Scientist: The target is a MarR family DNA-binding transcriptional regulator from Bacteroidota: MTKLSYSNVGTLLDRTTRLLKAHFQRAFKEAEIDLTPEQWVLLDHLQASGASSQTDLANGTFKDAPTVSRIIDKLAKKGFAARTRFPNDRRRYQVALTKKGEETHAVLYPRVQALREQTWEGLTEDDYAEFTRLLEGIRDNFPE

The starting binder is a nanobody: EVQLVESGGGLVQAGGSLRLSCVASGIRKLLGQHAWYRQPPGNERDWVATIESKRRNEADSVKGRFTVSRDNAKNTLYLQMNSLEPEDTATYYCWDLLFGIWGQGTLVTVSS

Where do they meet?

Colleague: On a mostly helical site, though all structures and binding effects here are computed, not measured. Numbering runs sequentially along each chain, without an antibody scheme. The binder's framework and CDR3 meet the target's His45, Ala48 and Ser49. CDR2 covers target Asn59, Gly60 and Phe62 and reaches a charged stretch from Glu136 to Glu144. CDR1 lies along the target helix bearing Asp126, Ala129, Thr132 and Arg133.

Scientist: Call the best design so far the template. In the starting one, binder Leu31 rests against target Ala129 and Thr132, and binder Gln33 against target Phe62. Is binding preserved in the variant with Leu31Gln and Gln33Arg?

Colleague: No, predicted binding is greatly reduced, so the template stays. No reliable bound arrangement emerges. Losing a nonpolar contact or placing a charge beside target Phe62 could be responsible, but the two effects can't be separated.

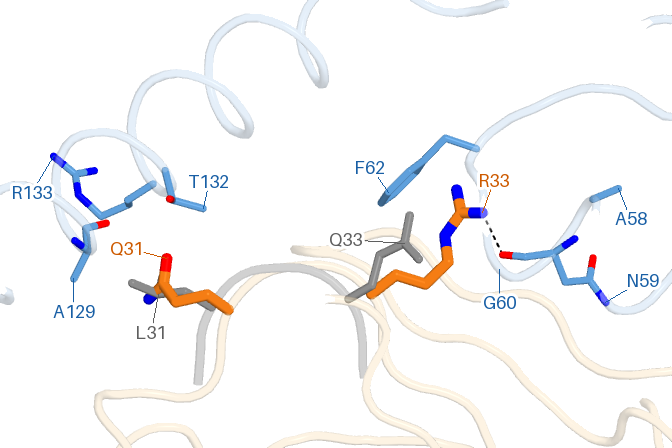
Leu31Gln and Gln33Arg near target Phe62, Ala129 and Thr132, with old side chains gray, new ones orange and target residues blue. These views use one predicted model apiece and draw its polar contacts as dashes; the text counts only contacts that most of the models share.

Scientist: Binder Phe99, in CDR3, has no consistent partner on the target. Does the Phe99Arg variant bind more tightly or more loosely than the template?

Colleague: More tightly, by prediction, and it becomes the template. Arg99 forms a salt bridge with target Glu125, which probably gives an idle position useful work. Elsewhere, binder Lys29 no longer sits near target Arg133, and binder Asn57 stops packing against target Asn59 while keeping its hydrogen bond.

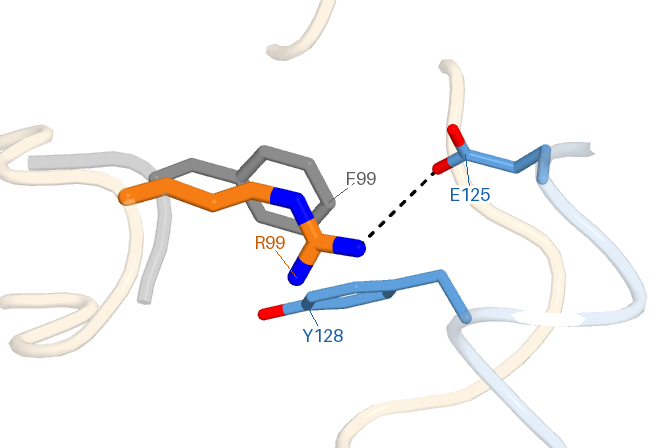
Phe99Arg with target Glu125 and Tyr128.

Scientist: Binder Leu31 contacts target Ala129 and Thr132, while binder Asn57 bonds to the backbone of target Asn59 and leans on Phe62. Would a variant with Leu31Arg and Asn57Glu be preferred over the template?

Colleague: No, the template is predicted to bind far better and is kept. The variant has no dependable placement on the target. Arginine may be unwelcome near target Arg133, and glutamate lacks asparagine's hydrogen-bond donor, so either mutation could contribute.

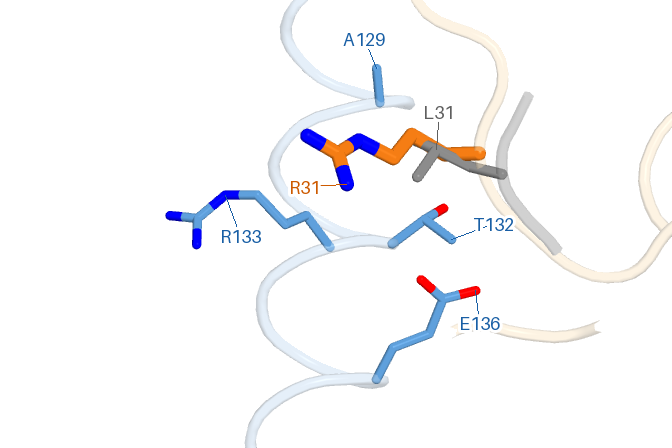
Leu31Arg with target Ala129, Thr132, Arg133 and Glu136.

Scientist: Binder Trp95, in CDR3, lies across target His45, Ala48 and Ser49. How does Trp95Tyr change affinity?

Colleague: It is predicted to lower it, so tryptophan stays. Of those three target residues, tyrosine keeps only Ala48, and binder Lys29 again approaches the like charge of target Arg133. A single ring probably can't span the patch that the larger indole covers.

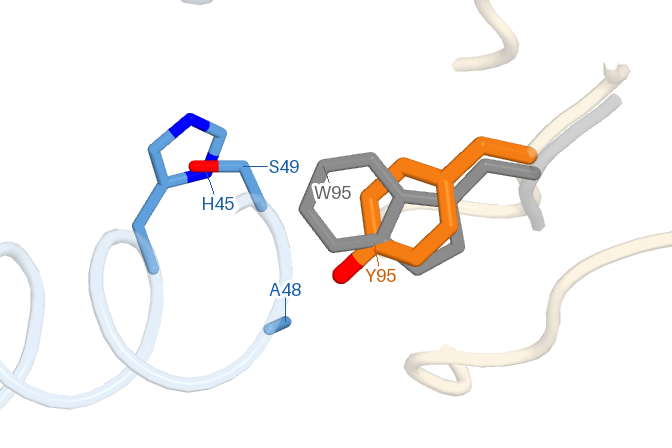
Trp95Tyr with target His45, Ala48 and Ser49.

Scientist: In CDR2, binder Glu52 contacts target Phe62 and forms a salt bridge with Arg139, though it lies near the target's negative Glu136. Binder Asn57 holds target Asn59 and Phe62. Is binding preserved with Glu52Val and Asn57Asp?

Colleague: No, it falls sharply in the prediction, and neither mutation is kept. There is no trustworthy complex to inspect. Valine can't form the salt bridge and aspartate can't donate a hydrogen bond to a backbone carbonyl, so either loss might outweigh any relief of repulsion.

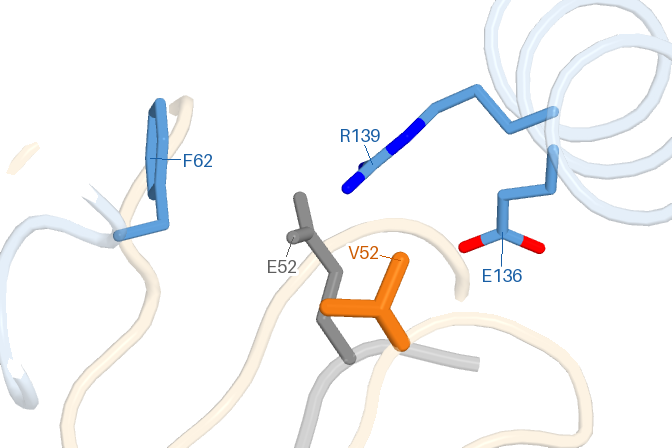
Glu52Val with target Phe62, Glu136 and Arg139.

Scientist: Binder Arg28, in CDR1, makes a salt bridge with target Asp126. Is binding tighter or looser with Arg28His?

Colleague: Neither; it is expected to bind about as well, and the template is unchanged. His28 finds no lasting contact, while binder Arg99 settles against target Tyr128. Perhaps that salt bridge is worth little, as exposed ones often are, or the new packing offsets its loss.

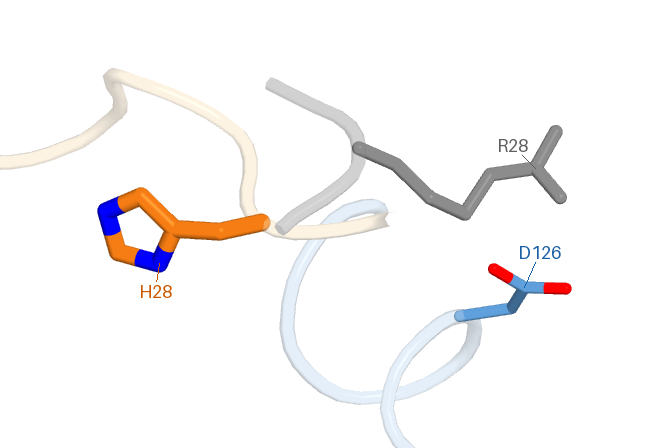
Arg28His with target Asp126.

Scientist: Back to binder Leu31, on target Ala129 and Thr132. Would the Leu31Val variant be preferred for engaging the target?

Colleague: Yes, it is predicted to bind better, and it becomes the template, with Arg99 retained. Val31 keeps both contacts and adds target Arg133. Binder Arg99 also gains packing against target Tyr128, although binder Lys29 is near target Arg133 again. A shorter, still nonpolar side chain may let CDR1 sit more snugly on the helix.

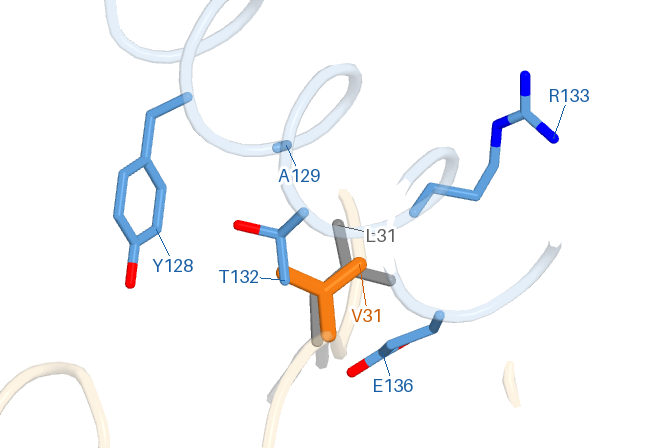
Leu31Val with target Tyr128, Ala129, Thr132, Arg133 and Glu136.

Scientist: Binder Lys29 now sits near the positive target Arg133, and binder Leu98, in CDR3, only grazes target Tyr128 and Thr132. What do Lys29Arg and Leu98Asp together do to affinity?

Colleague: They raise the computed affinity, and both enter the template. Arg29 packs against target Arg133 despite their shared charge, while Asp98 just brushes target Tyr128. Binder Asn43 gains a hydrogen bond to target Asn88, and binder Arg28 loses packing against target Asp126. The flat ends of two arginines can stack, which might help, but neither mutation can be credited alone.

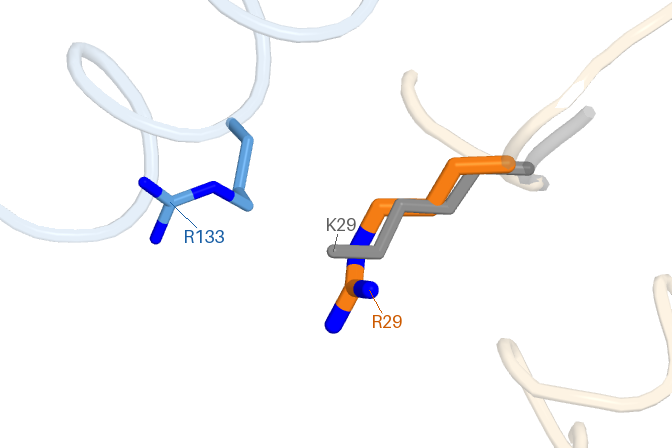
Lys29Arg with target Arg133.

Scientist: Binder Lys54, in CDR2, rests on target Asp140, and binder Arg99 engages target Glu125 and Tyr128. Does binding hold up with Lys54Tyr and Arg99Trp?

Colleague: No, modelled binding is reduced, so the template stands. Tyr54 hydrogen-bonds to target Arg133 and lies against it, Glu136 and Gly137, but Trp99 hardly reaches target Glu125. Binder Arg28, Val31 and Glu52 gain contacts, whereas binder Arg29 leaves target Arg133 and binder Gly32 loses its backbone hydrogen bond to target Glu136. The missing salt bridge and the altered CDR1 contacts may cost more than the additions repay.

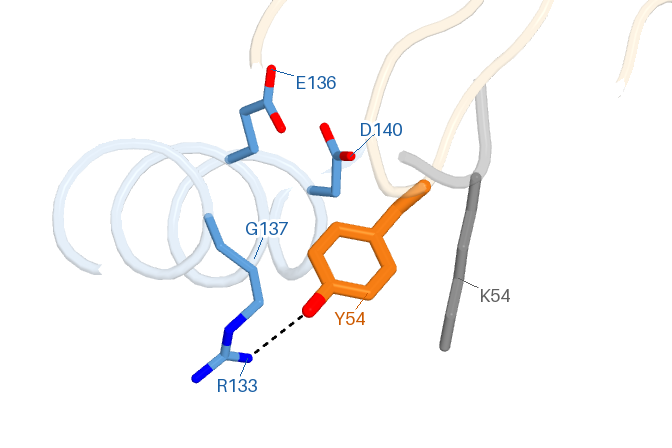
Lys54Tyr with target Arg133, Glu136, Gly137 and Asp140.

Scientist: In CDR3, binder Leu97 skims target His45, Gly60 and Thr61, and binder Asp98 skims target Tyr128. Do Leu97Ile and Asp98Asn tighten or loosen binding?

Colleague: Neither; predicted binding is about the same, and they aren't carried forward. Ile97 lightly touches target His45 and Gly60, and Asn98 does likewise with target Tyr128. Such marginal contacts probably make both positions tolerant of conservative changes.

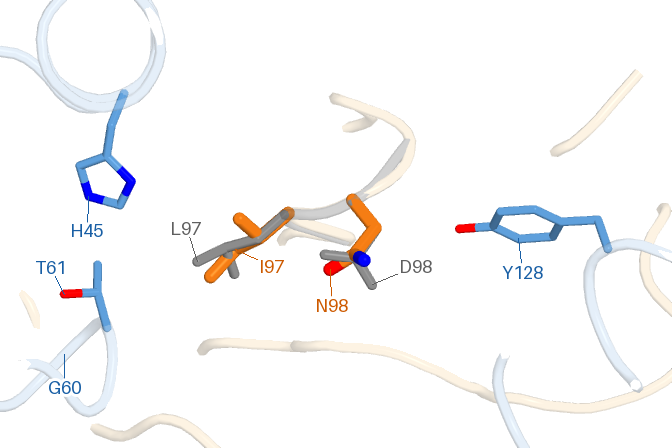
Leu97Ile and Asp98Asn with target His45, Gly60, Thr61 and Tyr128.

Scientist: Binder Asn57 still bonds to the backbone of target Asn59 and touches Phe62. Would Asn57Trp be preferred over the template?

Colleague: No, the template is expected to bind far better and remains. Trp57 trades both contacts for one with target Lys63. Binder Trp47 and Thr50 also lose target Gly60, including Thr50's hydrogen bond, although binder Arg55 gains a bond to the backbone of target Phe142. The bulky ring seems to pry its neighbours away from a closely fitted patch.

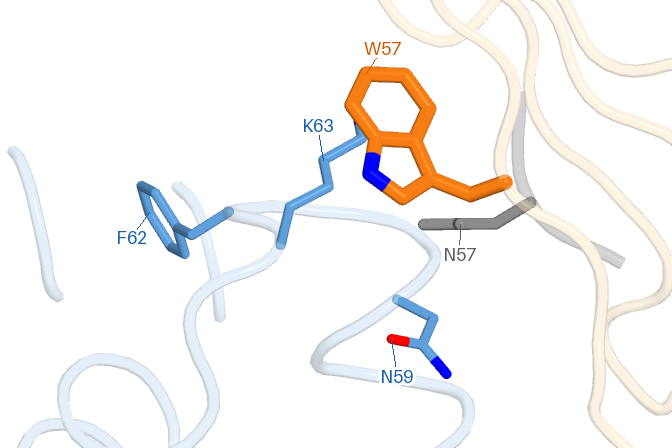
Asn57Trp with target Asn59, Phe62 and Lys63.

Scientist: Binder Thr50, in CDR2, hydrogen-bonds to the backbone of target Gly60 and nestles against Gly60 and Phe62. Binder Arg99 holds target Glu125 and Tyr128. How do Thr50Val and Arg99Ile change affinity?

Colleague: They are predicted to lower it, and both are dropped. Val50 keeps the packing but has no hydroxyl for the hydrogen bond, and Ile99 has no stable partner. Binder Glu52 gains packing against target Glu136, while binder Arg29 loses its packing against target Arg133. The two lost polar interactions are the likely cause, in unknown proportions.

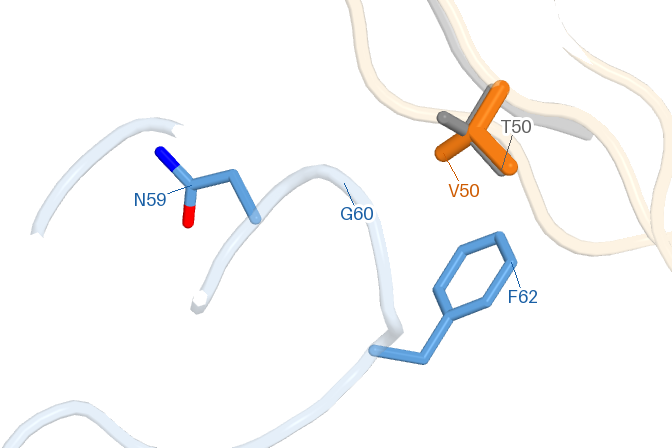
Thr50Val with target Asn59, Gly60 and Phe62.

Scientist: Binder Gln33 and Asn57 both touch target Phe62, with Asn57 also bonded to target Asn59. Is binding preserved with Gln33Tyr and Asn57Asp?

Colleague: No, it is predicted to be much weaker, so the template stays. No convincing bound arrangement appears. Tyrosine might crowd target Phe62, and aspartate again removes the amide. Every variant replacing Asn57 so far fares much worse, though only Asn57Trp isolates that position.

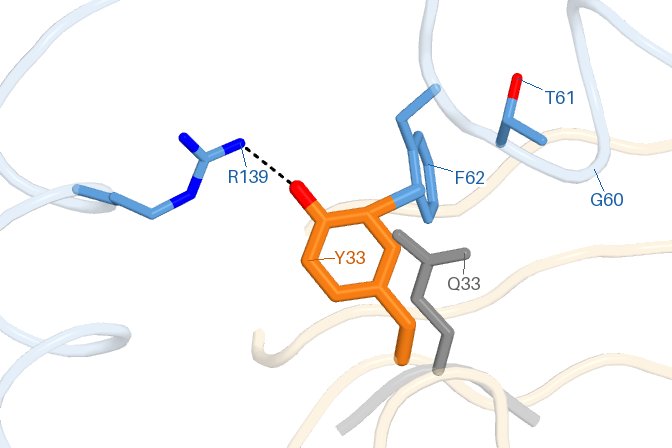
Gln33Tyr with target Gly60, Thr61, Phe62 and Arg139.

Scientist: Binder Leu97 makes only glancing contact with target His45, Gly60 and Thr61. Does the Leu97Met variant bind more tightly or more loosely?

Colleague: Neither; computed binding is about equal, and leucine stays. Methionine grazes the same three residues, so its flexible chain apparently finds nothing more to grip.

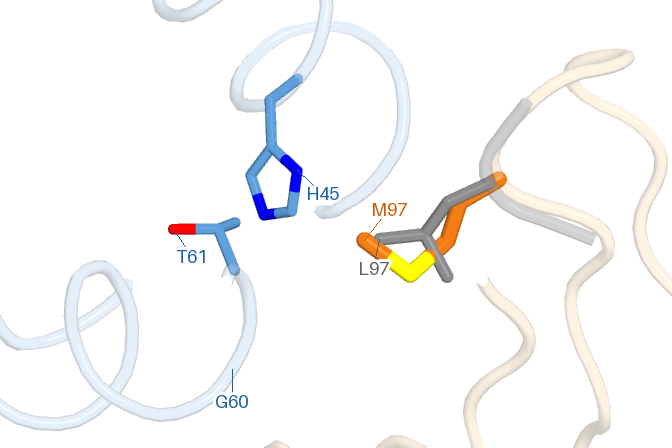
Leu97Met with target His45, Gly60 and Thr61.

Scientist: Binder Trp95 still covers target His45, Ala48 and Ser49. Now that the template carries Arg29, Val31 and Asp98, would Trp95Tyr be preferred?

Colleague: No, the template is predicted to bind far better and is retained. Tyr95 scarcely reaches target Ala48. The binder's Arg45 gains a hydrogen bond to that alanine's backbone, while binder Asn43 loses its bond to target Asn88. In both backgrounds, tyrosine seems too small for this patch.

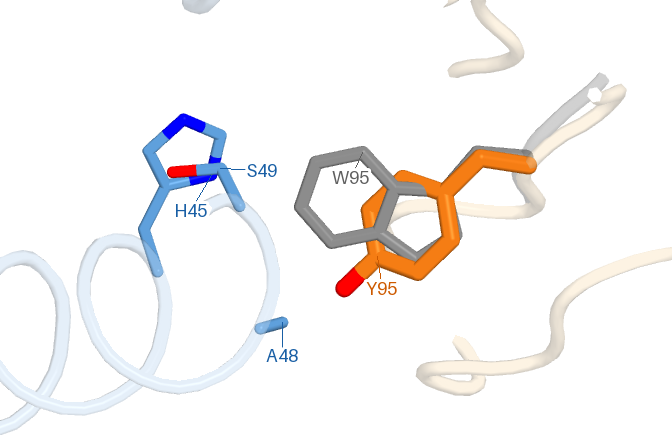
Trp95Tyr beside target His45, Ala48 and Ser49.

Scientist: Which design is best overall?

Colleague: The one carrying Lys29Arg, Leu31Val, Leu98Asp and Phe99Arg. Its interface is modelled with confidence, and it is predicted to bind far better than the start. Its sequence is: EVQLVESGGGLVQAGGSLRLSCVASGIRRLVGQHAWYRQPPGNERDWVATIESKRRNEADSVKGRFTVSRDNAKNTLYLQMNSLEPEDTATYYCWDLDRGIWGQGTLVTVSS

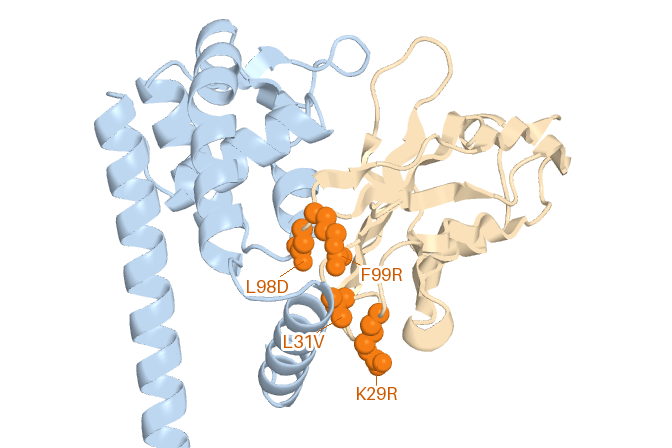
The whole final complex, with the target pale blue, the binder pale orange and the side chains that differ from the start as orange spheres.

Scientist: What does this target want from a binder?

Colleague: The predictions favor tryptophan at binder position 95, spanning target His45, Ala48 and Ser49, and a small neutral amide at binder 57, bonded to the backbone of target Asn59. They favor compact, nonpolar valine at binder 31, against target Ala129, Thr132 and Arg133, and arginine at binder 99, paired with target Glu125.

On the weaker evidence of paired mutations, they also favor binder Arg29 with Asp98, and keeping the binder's Gln33, Thr50 and Glu52 around target Phe62. Binder positions 28, 97 and 98 appear more forgiving. The predictions argue against a smaller ring at 95 or bulk at 57 and, less directly, against acids at 57, long polar side chains at 31 and hydrophobic ones at 99. Added contacts aren't expected to be enough when they come at the expense of the backbone hydrogen bonds and the salt bridge to target Glu125.